# Reshaping a minibinder for a PemK/MazF toxin

The target is a type II toxin-antitoxin system PemK/MazF family toxin from Pseudomonadota.

Target sequence: MALSFQPRAGAVVRCDFRGMIEPEMLKMRDVVVLSQHKQNSKLVTVVPLSASAPERPQPYHYELPHDPRPDGDSMHPIWVKCDMVYTLSLERLDMHYTRTRRGGRQSVRVQLPPADFSAIRRCVAIALNLADNEGVPAWGIESGSATASNQPGQQHDDK

Starting binder sequence: HDPTAGLSGAERRERRRLRRIFDRLSGQYNPLRYTVAEAHAKVAIRRKFVRAFDRNDFAAMRRALRELRRLIRETERRNEEAAQ

Folding the sequences together gives this model.
Amino acid sequence: MALSFQPRAGAVVRCDFRGMIEPEMLKMRDVVVLSQHKQNSKLVTVVPLSASAPERPQPYHYELPHDPRPDGDSMHPIWVKCDMVYTLSLERLDMHYTRTRRGGRQSVRVQLPPADFSAIRRCVAIALNLADNEGVPAWGIESGSATASNQPGQQHDDK
Amino acid sequence: HDPTAGLSGAERRERRRLRRIFDRLSGQYNPLRYTVAEAHAKVAIRRKFVRAFDRNDFAAMRRALRELRRLIRETERRNEEAAQ
């Protein structure tokens, strides 16, 4: 099923990656919404979840403290692959569902806590070379010696 | 594969009891407002508990649960102080 609305930043939704080309994602995965597209209401930017530990952990891999999904297991590690950034159509997205007492389905909105979302954004910045491995912005630091106090960030239109 | 092969009935019951405690405490922690450092601490504690659980190391399971209780209390206290 396709969504008819942009999920908010920090939402966790299902995503169908069919039609991508290996080694891109090729199957159904849960994703975190990084941003709603401001000019095209049918687009969002996402990063995928994985139950598999990264073969070689990197600074941009974030392990969630708990599984945010409705049937999540407290023992199960969930990773966010913050280097795999996709801008995708809502047609690829679906909600999470739980079963009702009558055997039907009820959609569930899943939203990450602010600390986790903030950490994911930092990991994305690291993966995209917008910050060093400590998460310090790579751009604007040089001008911060001179003028960084003037503005909330010089290199971004926060969309 | 039966990770409880070789455990007594009492040990199997204790293993299930410790797992239920971990699930309950994790559920108590999840809705708290936490910092990134506290999220990392929770991840580390989960890793310790899971490793201990897979190895049937009861002392290590209990140590991880004490760490989790402490983390929850410290996170709650910080939230309460911020609310005042």

Every structure and outcome here comes from computation, and none from an assay.

## The target's Y62 to H66 stretch

The first step makes the N30A+E81A variant of the binder, which is predicted to lose much of its affinity. Binder N30, on helix 1, lies against target H66 and hydrogen-bonds to it, while E81, on helix 3, has no lasting contact. The variant has no reliable placement on the target. Alanine is shorter than asparagine and lacks its amide, so N30A is the likelier cause, though the swaps are not tested separately. The starting design remains the running best.

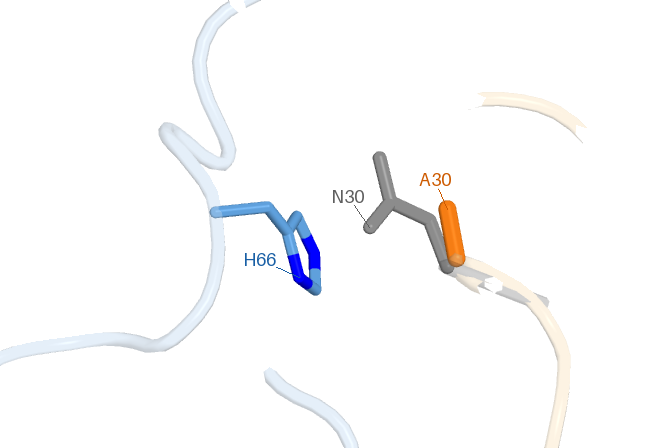
N30A is overlaid on the earlier pose beside target H66, with the old side chain in gray, the new one in orange and the target in blue. These views use one predicted model apiece and draw its polar contacts as dashes; only those that persist from model to model count as bonds in the text.

If the binder undergoes D2N+Y29F+H40P, its complex with the target is expected to form far less readily. Binder D2 and Y29 make no consistent contact, and H40 only grazes target Y62, yet the variant's binding position is uncertain. H40 sits in helix 2 among several contact residues. Proline cannot donate a backbone hydrogen bond and may distort that helix. None of the swaps is kept.

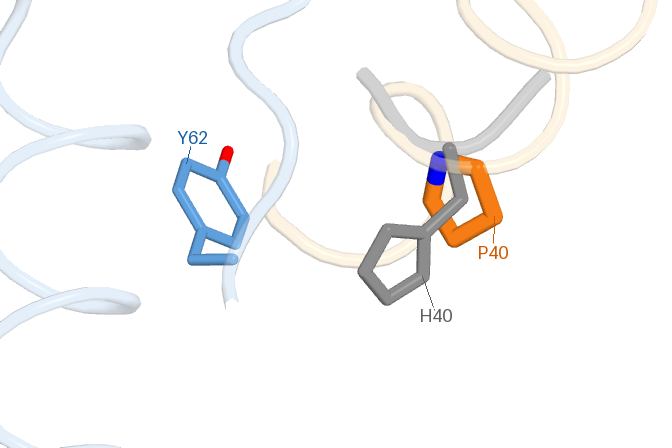
H40P is overlaid on the earlier pose next to target Y62.

With R19Y+R46E, predicted binding weakens sharply. Binder R19 forms a salt bridge with target D73 and rests on M75. Binder R46 pairs with target E63, hydrogen-bonds to the backbone of L64 and P65, and lies against P65. No dependable complex emerges after the swaps. Both remove a positive charge, and glutamate at 46 would probably repel target E63. The running best is unchanged.

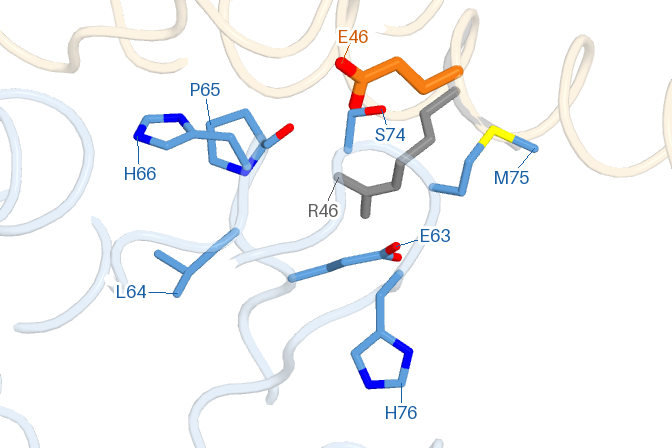
R46E is superimposed on the earlier pose among target E63 to H66 and S74 to H76.

## The acidic sites, the M75 loop and the A115 helix

On this prediction, T35E+R47I+F49Y would make binding much weaker. Beforehand, binder T35 brushes target A115 from a loop, R47 forms a salt bridge with target E63, and F49 rests on target M75. The new contacts cannot be read with confidence. Isoleucine gives up the charge pairing and tyrosine brings a hydroxyl to a nonpolar contact, so either could contribute, as could the new charge at 35. The swaps are dropped.

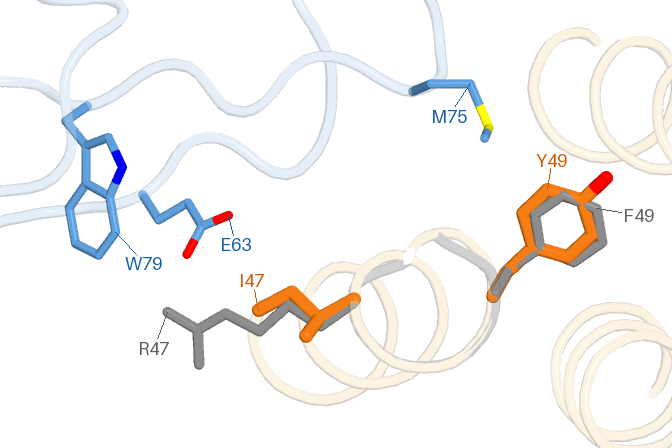
R47I and F49Y are overlaid on the earlier pose with target E63, M75 and W79.

Against the target, R19L+V43D+F49S makes for a far worse predicted binder. The variant finds no clear binding position, and each swap offers a plausible reason. Leucine at 19 cannot pair with target D73. Binder V43 nestles against target E63 and P65, where aspartate would put one acid beside another. Serine at 49 is probably too small and polar to cover target M75. The starting design stays.

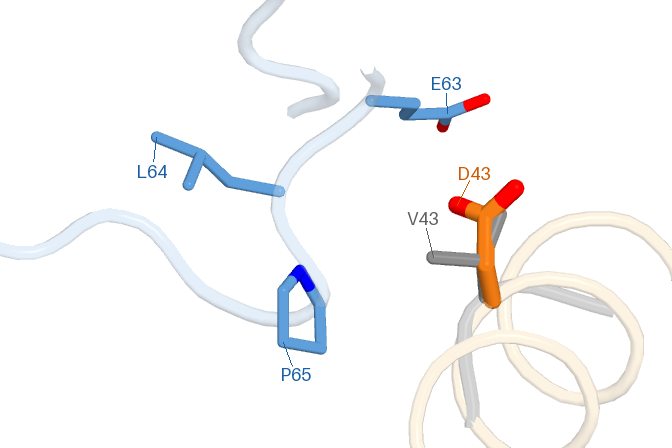
V43D is placed on the earlier pose beside target E63, L64 and P65.

F22M+V36L is predicted to render the binder far less potent at binding the target. Binder F22 lies against target S74 and M75, and V36, early in helix 2, meets target A115. Both replacements are hydrophobic, yet the variant cannot be placed reliably. Shape may matter here, since methionine trades a flat ring for a flexible chain and leucine needs more room than valine. Neither is carried forward.

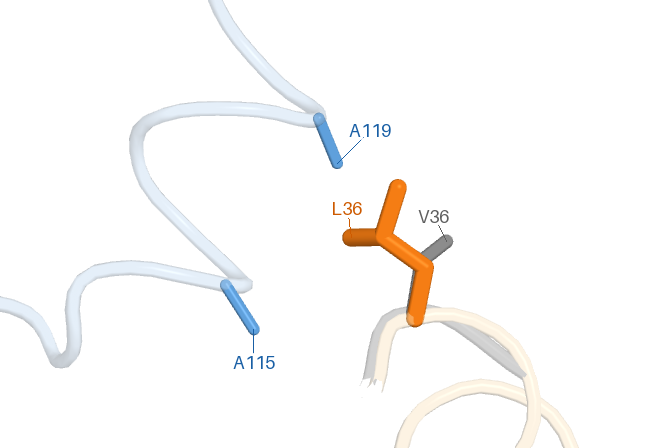
V36L is overlaid on the earlier pose near target A115 and A119.

The R19I+T35F variant loses a great deal of predicted affinity. Isoleucine might preserve binder R19's nonpolar contact with target M75, but not its salt bridge with D73. Phenylalanine adds bulk where binder T35 only skims target A115. With no trustworthy complex, either explanation is possible. Every step that replaces R19 has fared badly, though always with other swaps present. The running best is still the starting design.

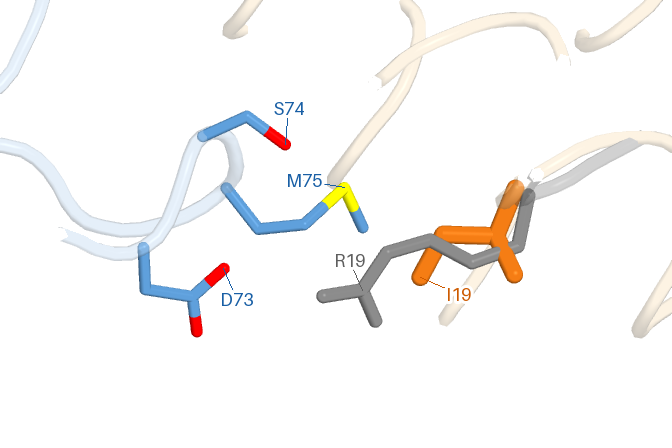
R19I is superimposed on the earlier pose with target D73, S74 and M75.

## The binder's helices in and around the contact face

If the binder undergoes R51A+D54N+A59P, its modelled complex forms far more readily. Binder positions 51 and 54, in helix 2, and 59, in helix 3, have no lasting target contact before or after, so direct contacts do not explain the gain. The swaps may settle how the helices sit together, but none can be credited alone. All three enter the running best.

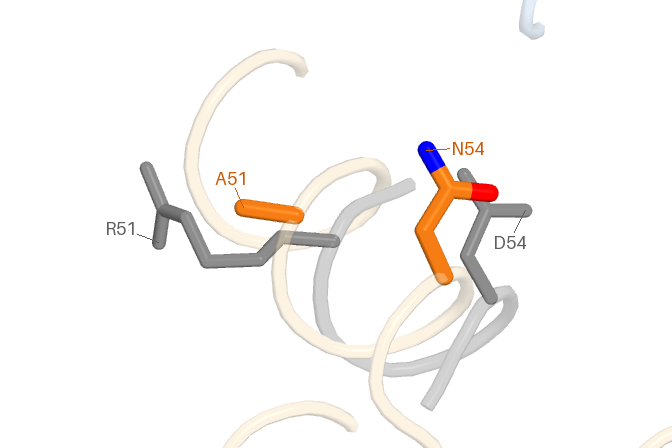
R51A and D54N are shown on the binder, with no target residue near enough to draw.

With F22I+D23E added to this new running best, computed binding weakens greatly. Binder F22 covers target S74 and M75, and D23 hydrogen-bonds to target S74. After the swaps, the binder's placement is unresolved. Glutamate keeps the charge but may reach too far for that hydrogen bond. Isoleucine, like methionine earlier, removes the ring at 22, which suggests that hydrophobicity alone is not enough there. Both swaps are discarded.

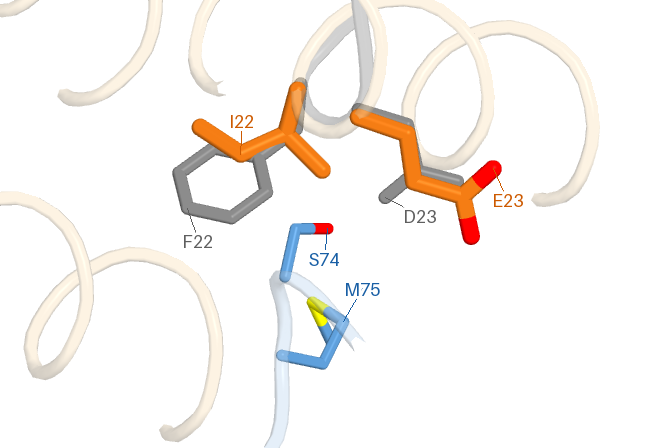
F22I and D23E are overlaid on the earlier pose beside target S74 and M75.

## Around target P65 and H66

On this prediction, G27D+Y29W would make binding stronger. Neither helix 1 position has a consistent target contact beforehand. Afterwards binder D27 still has none, but W29 rests against target P65. Aromatic faces suit proline rings, and the larger tryptophan may reach a surface that tyrosine does not. That is a plausible source of the gain, although replacing a flexible glycine could also steady the helix. Both swaps join the running best.

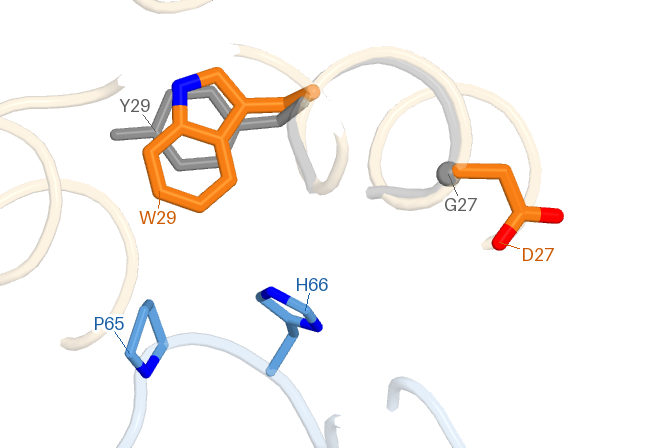
Y29W and G27D are shown with target P65 and H66.

S26N+N30S+R46S makes for a much worse binder in the prediction. Binder N26 sits more fully against target S74 than serine did, and S30 keeps the contact with target H66. The main change is at 46. In the running best, this arginine pairs with target E63, hydrogen-bonds to the L64 and P65 backbone, and touches M75, whereas serine merely grazes P65. Losing that long, charged side chain probably outweighs anything gained at 26. The swaps are not kept.

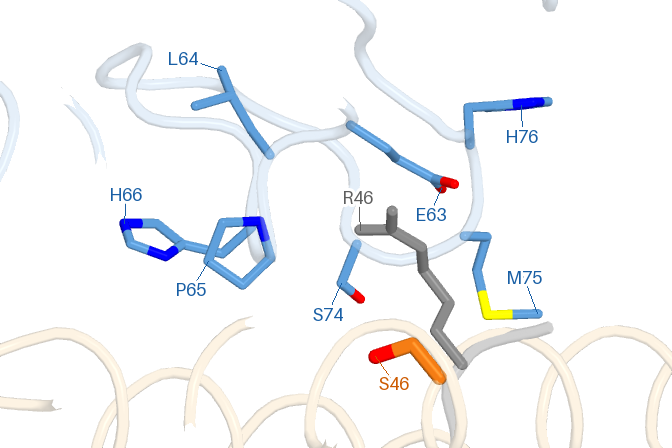
R46S is shown among target E63 to H66 and S74 to H76.

N30H+K42F is expected to render the binder less potent at binding the target. Binder H30 still meets target H66. Binder F42 stays against target P65 but cannot make lysine's hydrogen bond to its backbone. Other contacts shift too: binder Y34 loses its hydrogen bond and packing with target H66, R46 trades target M75 for P65, and V36 gains target A119. The lost hydrogen bonds may explain the decline, and the running best stands.

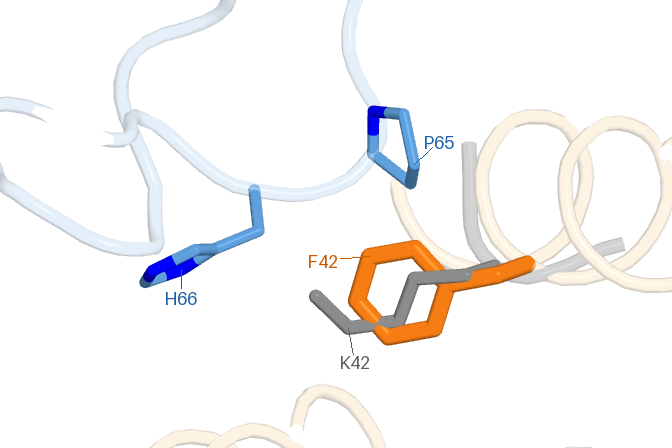
K42F is shown beside target P65 and H66.

## Binder helix 2 and the loop before it

The K42L+R47T+F53I variant suffers a large loss of predicted affinity. Binder K42 donates a hydrogen bond to the target P65 backbone, R47 pairs with target E63, and F53 leans on target M75. The variant has no convincing bound arrangement. Leucine and threonine remove positive charges and isoleucine offers less surface than phenylalanine, so several losses may add up. The swaps are left behind.

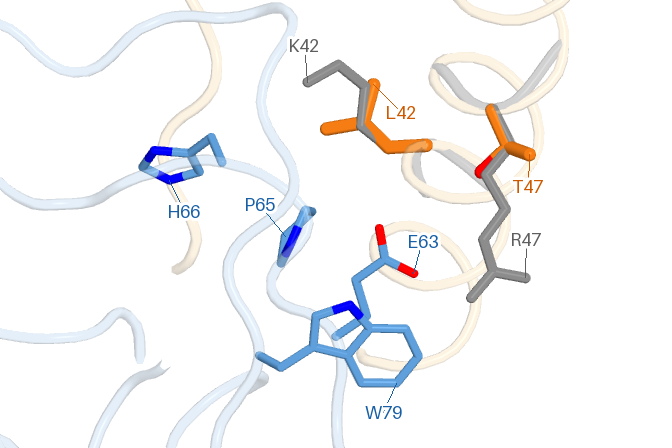
K42L and R47T are overlaid on the earlier pose with target E63, P65, H66 and W79.

If the binder undergoes Y34E+R47E+F53Y, the complex is predicted to form much less readily. From its loop, binder Y34 touches target P65, H66, P113, A115 and D116, hydrogen-bonding to H66 and D116. The variant's contacts are too uncertain to describe, but its glutamates at 34 and 47 would face target D116 and E63, where repulsion seems likely. Tyrosine at 53 also adds polarity near target M75. The running best is retained.

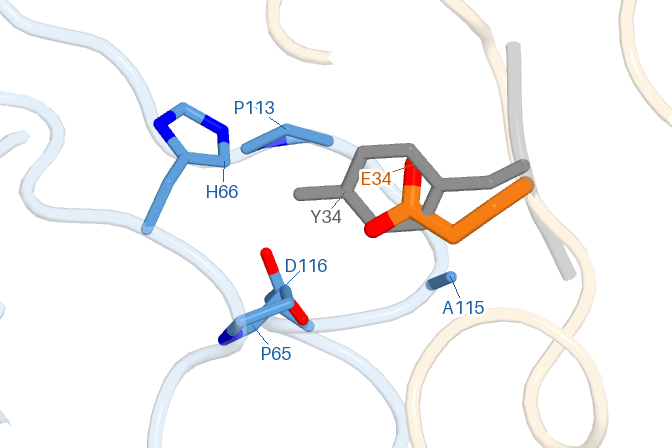
Y34E is superimposed on the earlier pose among target P65, H66, P113, A115 and D116.

With R46I+R47N, modelled binding weakens severely. Both binder arginines form salt bridges with target E63, and R46 also holds the target's L64 and P65 backbone and touches M75. The neutral replacements yield no reliable complex. This fits the other steps at these positions and suggests that target E63 favors positively charged partners. Neither swap is adopted.

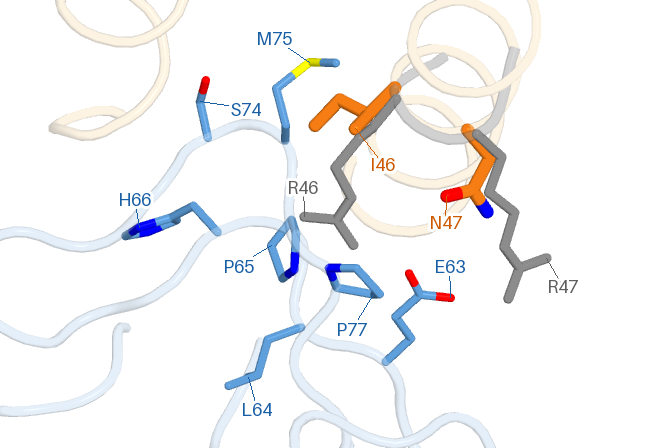
R46I and R47N are overlaid on the earlier pose with target E63 to H66, S74, M75 and P77.

## The whole interface

The best design overall carries R51A+D54N+A59P and G27D+Y29W, and it is predicted to bind far better than the starting design, with a confidently modelled interface.

Final binder sequence: HDPTAGLSGAERRERRRLRRIFDRLSDQWNPLRYTVAEAHAKVAIRRKFVAAFNRNDFPAMRRALRELRRLIRETERRNEEAAQ

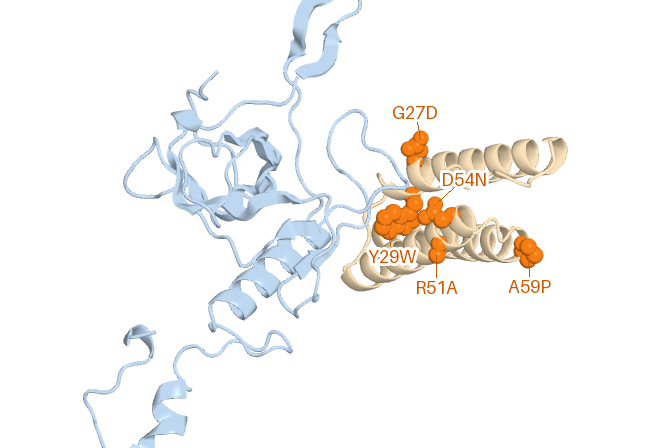
The final complex shows the target in pale blue, the binder in pale orange and the side chains that differ from the start as orange spheres.

The predictions favor a binder that meets the target's acids with long, positive side chains: R46 and R47 at target E63, and R19 at target D73. Around target M75 they favor a nonpolar cluster of binder F22, F49, V50 and F53, with D23 hydrogen-bonding to target S74. Target P65 suits an aromatic ring at binder 29 and small hydrophobic residues at 39 and 43, while its backbone accepts hydrogen bonds from binder K42 and R46. Binder Y34 spans target H66 and D116, with N30 against target H66 and the compact V36 against target A115.

The predictions disfavor acids facing target E63 or D116, loss of the interface arginines or phenylalanines, and proline within the contact stretch of helix 2. Because the swaps all come in groups, these preferences are inferences. Both predicted gains leave the existing contact residues in place and change positions at the rim of the interface or beyond it.